The surface this nanobody covers on Immunity protein 51, from Actinomycetes, combines a patch of strands bearing aromatic, hydrophobic and polar side chains with acid-rich loops and a little helix.

Target sequence: MTIKLHDFDGEHSLTLDVGGLAADAAVVDAEHEPNGYFWEGLVRFAWPDIAERLDFDSEAGMFCAVGSPSDLALLKTAVESVITSPEAVRDIIARAETSGFEFDD

Starting nanobody: EVQLVESGGGLVQPGGSLRLSCAASGFRFRFQNMYWVRQAPGKGLEWVSEIRGSSGETKYPQSVRGRFTISRDNAKNTLYLQMNSLRPEDTAVYYCAKEDKSKRRSGVTIDDLVRGQGTLVTVSS

Predicted structure:
């Protein structure tokens, strides 16, 4: 599990290769696909204020966000808390589905 | 608008080499996983190579392993395929490709790729 922060000519980004995370089983058990698009949706639901300031550029095998260094640092902490905790992921998915939120996985 | 423009194809004798290039624009090339695929005359598309944007890890099917090398230059938004020890069965149109993110598929399928127009490689004695 490796979240990477990047600075390429002043464009700051965060990337995470997906598909082998500890929390993937919880995502599959909830009938979702643990791809980069799922993790975008989870972040949009759980941390909407941060997500509104980010430009997501994910793909099937990778979660990717572009934004300010301070927002990406907050995002890194948030994402680390969920990819290491199947229980946290299950709780967030349940709350999202109860509220009518639709994941784009 | 996503654009992928392949070049470097041509006629070469068996055992020869070619280097293909792909100029990319309209997306953040640096992080995008990139592929080469090919289509031999009368056949379907076939995977040739993959390079990951984040790790730089590369993959090849056995048919080209040890002969072909995928690489990228993120500063120039350019993807390359170095093809050595070419054989007549390598004759094909070669395409630079990326995932079609509008599909939001769980995996990448060869039929749903965004591809350029391709560049023809002919290997003939």
């Amino acid at each position: 599990m490796t979240i990477k922060l990047h600075d390429f000519d002043g464009e700051h980004s965060l990337t995470l290769d997906v598909g082998g995370l500890a929390a993937d089983a919880a995502v599959v058990d909830a009938e979702h696909e643990p791809n980069g698009y799922f993790w975008e949706g989870l972040v949009r639901f759980a941390w909407p204020d941060i997500a509104e300031r980010l430009d997501f550029d994910s793909e099937a095998g990778m979660f990717c966000a572009v934004g300010s260094p301070s927002d990406l640092a907050l995002l890194k902490t948030a994402v680390e808390s969920v990819i290491t905790s199947p229980e946290a992921v299950r709780d967030i998915i349940a709350r999202a589905e109860t509220s009518g939120f639709e994941f784009d996985d | 608008e996503v654009q992928l423009v392949e070049s470097g194809g041509g006629l070469v004798q068996p055992g020869g080499s070619l280097r293909l290039s792909c100029a990319a624009s309209g997306f953040r090339f640096r992080f995008q996983n990139m592929y080469w695929v090919r289509q031999a005359p009368g056949k379907g598309l076939e995977w040739v190579s993959e390079i990951r944007g984040s790790s730089g890890e590369t993959k090849y099917p056995q048919s080209v392993r040890g002969r072909f090398t995928i690489s990228r230059d993120n500063a120039k938004n350019t993807l390359y395929l170095q093809m050595n020890s070419l054989r007549p069965e390598d004759t094909a149109v070669y395409y630079c490709a990326k995932e079609d993110k509008s599909k939001r598929r769980s995996g990448v399928t060869i039929d749903d790729l965004v591809r350029g127009q391709g560049t023809l490689v002919t290997v003939s004695s």

The structures here, and the effect of each substitution, are inferred from a computer model rather than measured. Numbering runs sequentially along each chain, not by an antibody scheme. Target residues are always labelled as such; the rest are the binder's.

At the start, CDR1 lies across the strands, CDR2 meets target D17, and CDR3 reaches the loops and helix. Each round alters the best design so far, called the reference.

Round 1 tries R28L in CDR1, which is predicted to reduce affinity. The arginine forms salt bridges with target E11, D55 and D57 and rests against target V66. With leucine, the model cannot place the binder reliably, plausibly because nothing now pairs with that acidic cluster.

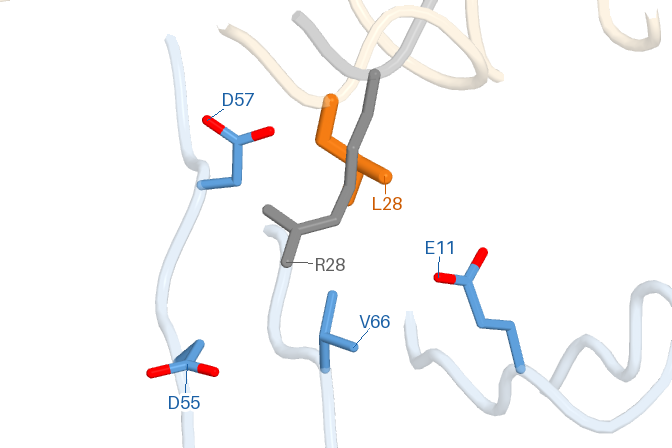
R28L, with the old side chain in gray, the new one in orange, and target E11, D55, D57 and V66 in blue. Here and below, any dashes link polar atoms that lie close in one sampled model; some don't hold up in repeat predictions, and the text doesn't count them.

For R30Y in round 2, the model expects binding to rise. Both side chains at this CDR1 position lie against target F8, but tyrosine adds hydrogen bonds to target E11 and S13. A ring tipped with a hydroxyl seems well suited to an aromatic neighbour in polar surroundings. Next door, F31 trades target H6 and F8 for target D57 and C64. R30Y is carried forward.

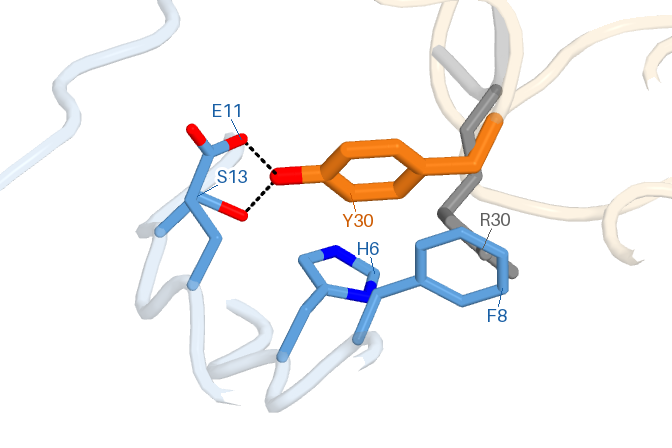
R30Y beside target H6, F8, E11 and S13.

In round 3, R104F in CDR3 lowers predicted target engagement relative to the reference. Arginine presses against target Y37 and forms salt bridges with target E40 and D104. Phenylalanine only grazes target Y37 and has no charge to offer the acids, which probably explains the drop.

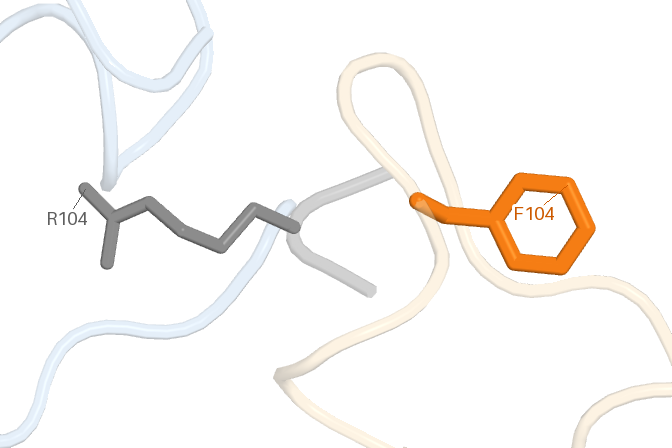
R104F, with the old binder overlaid on the new pose.

Round 4 brings N33A/G107H, predicted to enhance affinity. In CDR1, alanine gives up asparagine's side-chain hydrogen bond to target E59 but keeps the backbone one. In CDR3, histidine brushes target E33 as well as target A60, which glycine already skimmed. These contacts do not explain the gain, and neither substitution can be credited alone. Both enter the reference.

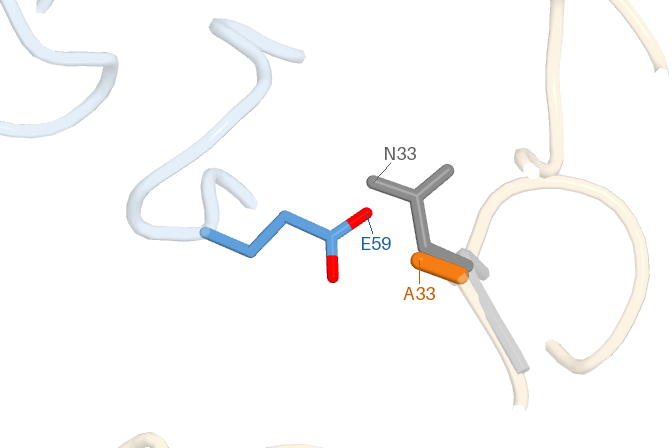
N33A next to target E59.

For S55N in round 5, the model expects binding to hold. Serine and asparagine alike make only glancing contact with target K4 and D17, so the amide apparently adds little at this CDR2 position. S55 stays.

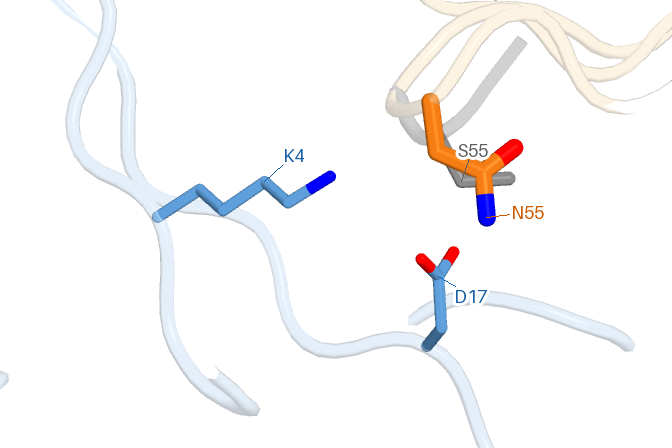
S55N near target K4 and D17.

In round 6, F31I in CDR1 improves predicted engagement. Phenylalanine sits against target H6, S13 and C64, whereas isoleucine settles against target T15, M62 and C64, and neighbouring Q32 now leans on target E59. The smaller, branched side chain may fit the strand surface better while remaining hydrophobic. F31I is kept.

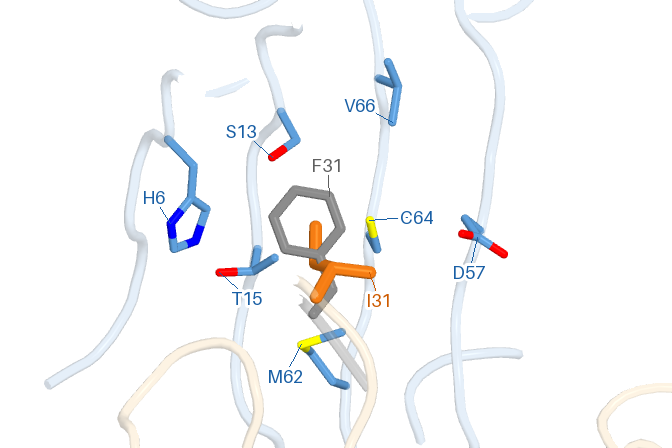
F31I among target H6, S13, T15, M62 and C64.

Round 7 pairs Y30A/H107V, predicted to reduce affinity sharply. Alanine still touches target F8 but loses the hydrogen bond to target E11, and framework residue N74 parts from target F8. Valine, like histidine, just skims target A60. The contacts point to the missing tyrosine, though the pair does not isolate it.

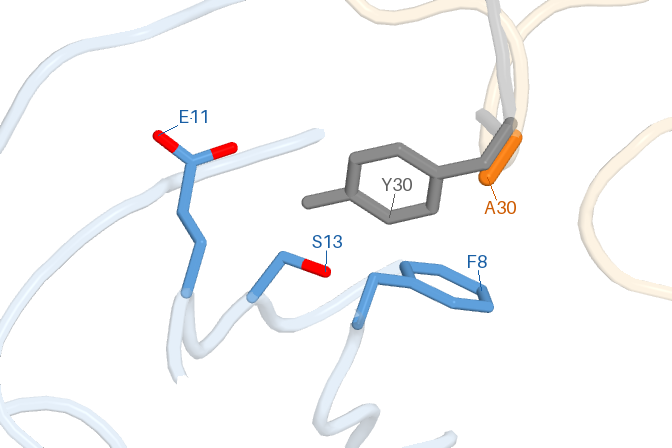
Y30A with target F8, E11 and S13.

For E99R/R104T in round 8, the model expects binding to fall steeply. In the reference's CDR3, E99 hydrogen-bonds to target Y37 and the backbone of target A60, while R104 pairs with target E40 and D104. The variant has no dependable placement, so its contacts cannot be read or the blame divided.

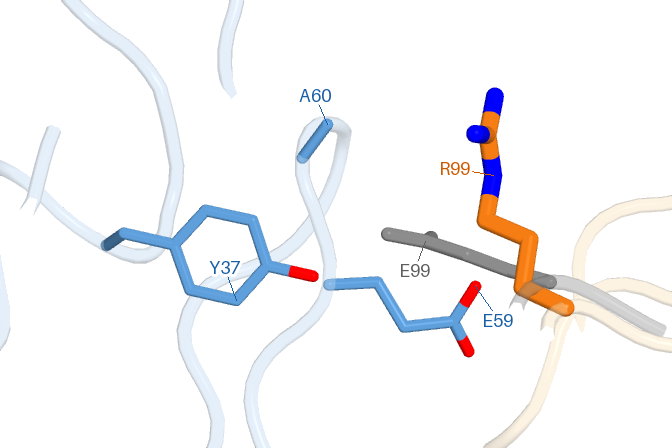
E99R with target Y37, E59 and A60.

In round 9, Y30K/S54D leaves predicted engagement below the reference. Lysine keeps contact with target F8 but not the hydrogen bond to target E11. In CDR2, aspartate loses serine's hydrogen bonds to target H6 and T15; it gains a backbone bond to target K4 and some packing, but puts negative charge beside target D17. Either substitution could be responsible.

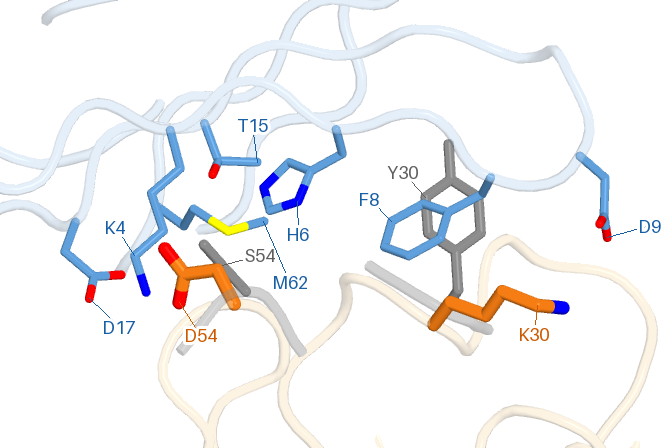
Y30K/S54D with target K4, H6, F8, T15, D17 and M62.

Round 10 tries R28E/I31T, predicted to reduce affinity. Glutamate replaces the salt bridges of R28 with a like charge near target E11, and threonine holds on to target T15 and M62 but loses target C64. Charge reversal is a likely cost, and the more polar side chain at 31 may be another.

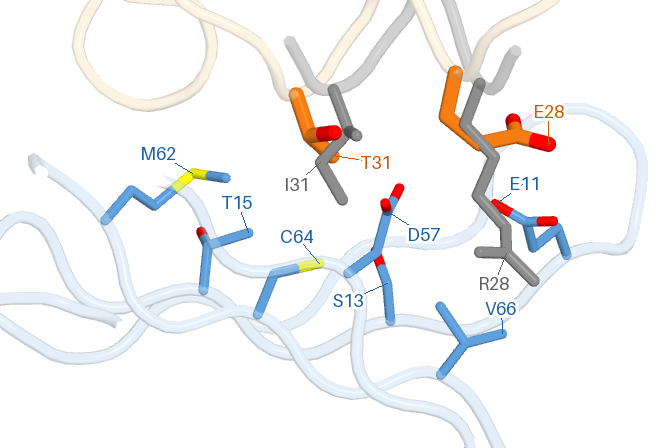
R28E/I31T with target E11, T15, D57, M62, C64 and V66.

For R28N/Y30M in round 11, the model expects binding to fall a long way. Asparagine hardly reaches target E11 and D57, and the salt bridges are gone. Methionine lies against target F8 without tyrosine's hydrogen bond to target E11. Giving up polar contacts at both positions may account for the size of the loss.

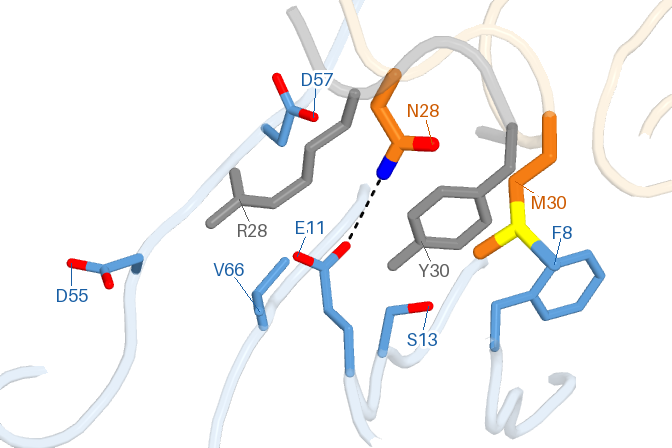
R28N/Y30M with target F8, E11, S13, D55, D57 and V66.

In round 12, Y30V lowers predicted engagement. Valine still meets target F8, but the hydrogen bond to target E11 disappears, as does the packing of R28 against target E11 and of N74 against target F8. This lone substitution suggests that hydrophobic contact is not enough here, and that tyrosine also helps seat nearby residues.

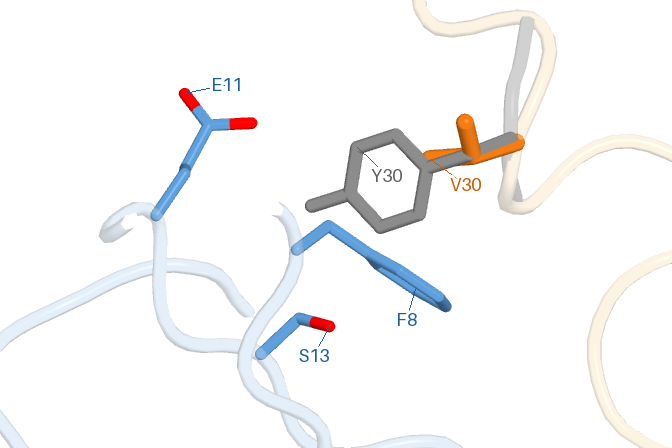
Y30V beside target F8, E11 and S13.

Round 13 tests S106I in CDR3, predicted to be neutral for affinity. Serine lightly touches target E33, N35, A60 and D105. Isoleucine sits more closely against target E33 and D105 and adds a backbone hydrogen bond to target N35. Perhaps placing a hydrocarbon between acids offsets the extra contact. The reference keeps S106.

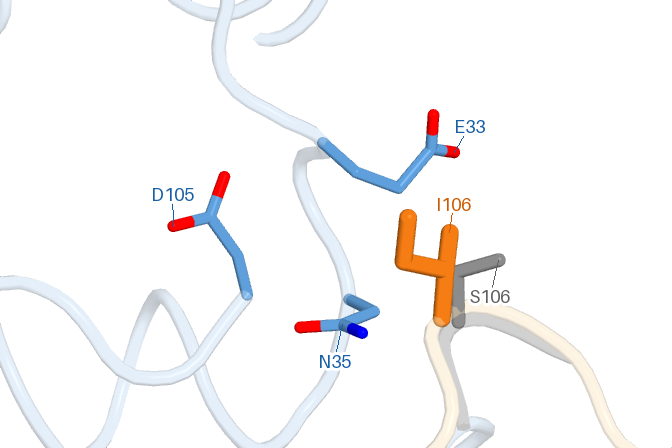
S106I with target E33, N35 and D105.

For A33Y/S54G in round 14, the model expects binding to rise. Alanine offers only a backbone hydrogen bond to target E59. Tyrosine keeps it, lies along target E59, G61 and M62, and hydrogen-bonds to target D17 and the backbone of target G61. Glycine gives up serine's bonds to target H6 and T15, but may make room for the ring. Their shares cannot be separated, and both are carried forward.

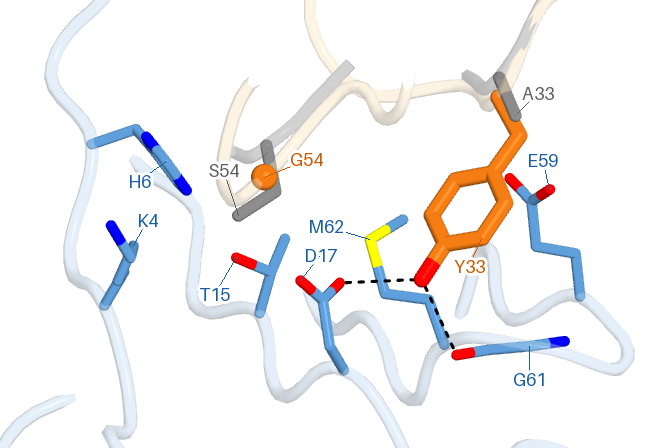
A33Y/S54G with target H6, T15, D17, E59, G61 and M62.

In round 15, Y30V/S106I puts predicted engagement far below the reference. Valine loses the hydrogen bonds to target E11 and S13. In this reference, S106 hydrogen-bonds to target N35 and the backbone of target D105, and isoleucine retains only the packing against target E33. Both positions now seem to have more to lose, which may be why the pair costs more than either substitution did earlier.

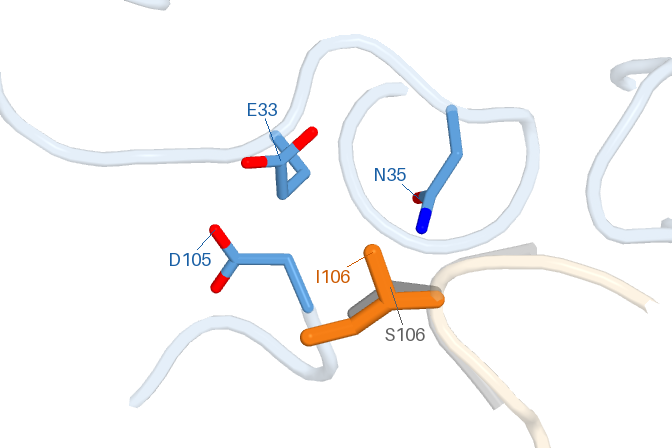
S106I alongside target E33, N35 and D105.

Round 16 combines R104F/S106N, predicted to reduce affinity. Asparagine preserves serine's hydrogen bonds to target N35 and D105, while phenylalanine drops the salt bridges to target E40 and D104 and scarcely meets target Y37. Given round 3, R104F is the likelier cause.

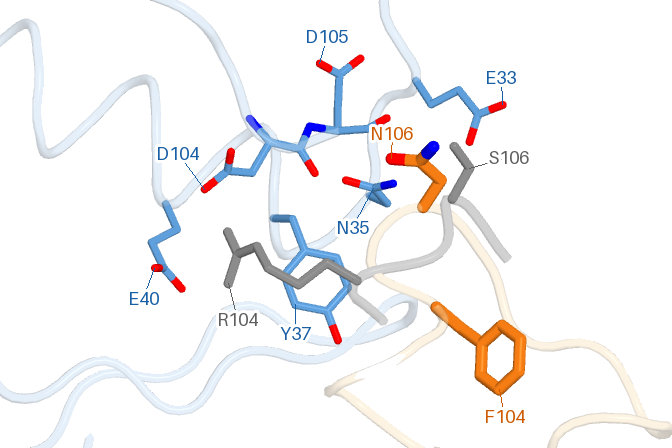
R104F/S106N with target E33, N35, Y37, E40, D104 and D105.

For E99R in round 17, the model expects binding to fall sharply. Arginine turns a like-charge approach to target E59 into a salt bridge and bonds to the backbone of target S58. However, glutamate's hydrogen bonds to target Y37 and A60 vanish, K101 loses its bond to target S58, and S106 loses those to target N35 and D105. E99 appears to position CDR3 in a way that outweighs charge matching.

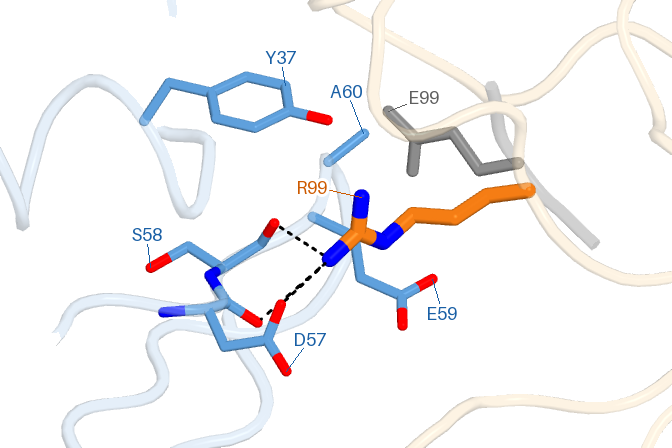
E99R among target Y37, D57, S58, E59 and A60.

In round 18, S55D/R104F reduces predicted engagement. Serine's hydrogen bond to target D17 gives way to an acid facing an acid, and phenylalanine makes no lasting contact where arginine held target Y37, E40 and D104. Since R104F is unfavorable on its own, the cost of S55D is uncertain.

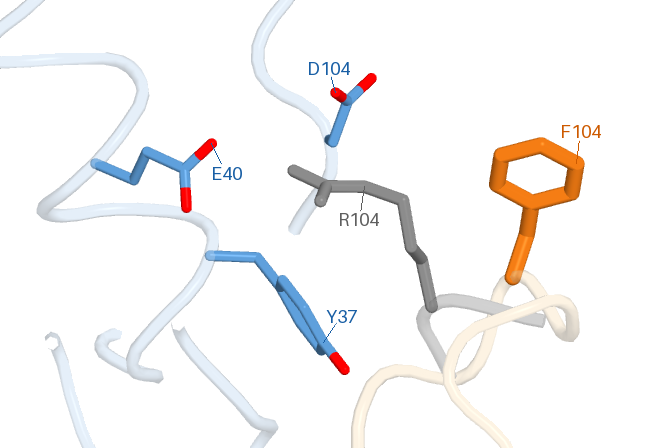
R104F with target Y37, E40 and D104.

Round 19 tries I31M/Y33R, predicted to reduce affinity greatly. Methionine rests on target T15, where isoleucine in this reference meets target D57 and C64. Arginine keeps only the backbone bond to target E59, losing tyrosine's packing and its bonds to target D17 and G61. Positive charge seems a poor replacement for that fit, although methionine may share the blame.

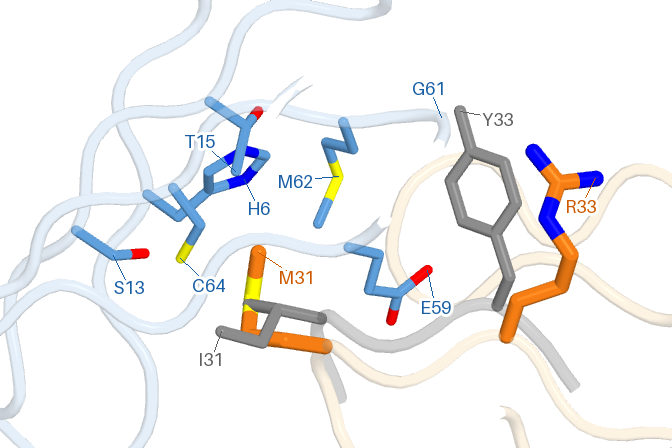
I31M/Y33R with target T15, E59, G61, M62 and C64.

The best design overall is the one from round 14, which differs from the start by R30Y/F31I/N33Y/S54G/G107H. It is predicted to bind far better than the start, with a confidently modelled interface.

Its sequence: EVQLVESGGGLVQPGGSLRLSCAASGFRFYIQYMYWVRQAPGKGLEWVSEIRGGSGETKYPQSVRGRFTISRDNAKNTLYLQMNSLRPEDTAVYYCAKEDKSKRRSHVTIDDLVRGQGTLVTVSS

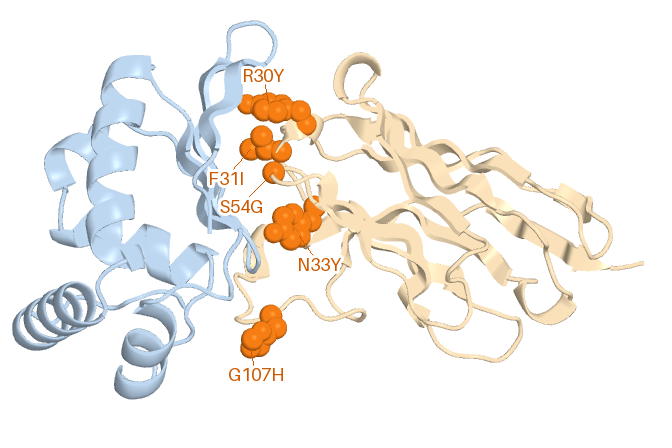
The whole complex, with the target in pale blue, the binder in pale orange, and side chains that differ from the start as orange spheres.

The predictions favor a binder that meets this target's acidic clusters with long, positive side chains: R28 for target E11, D55 and D57, and R104 for target E40 and D104. K101 likewise pairs with target D57, though it is never varied. Position 99 favors glutamate, hydrogen-bonded to target Y37 and A60, despite the acid nearby.

In CDR1, they favor side chains that combine packing with hydrogen bonding: tyrosine at 30, against target F8 and E11, and tyrosine at 33, reaching target D17 and G61, the latter tested only with glycine at 54. Between them, isoleucine suits position 31 better than phenylalanine. Positions 55 and 106 tolerate asparagine and isoleucine, respectively, in a reference where their serines contribute little, but both serines make hydrogen bonds in the best design, as does H107 with target E33.

The predictions argue against removing the charge at 28 or 104, replacing Y30 with a side chain that merely touches target F8, and, more tentatively, placing acids at 54 or 55 beside target D17. They also warn against adding arginine simply because the target is acidic: at 30 and 99, well-placed hydrogen bonds appear to matter more than positive charge.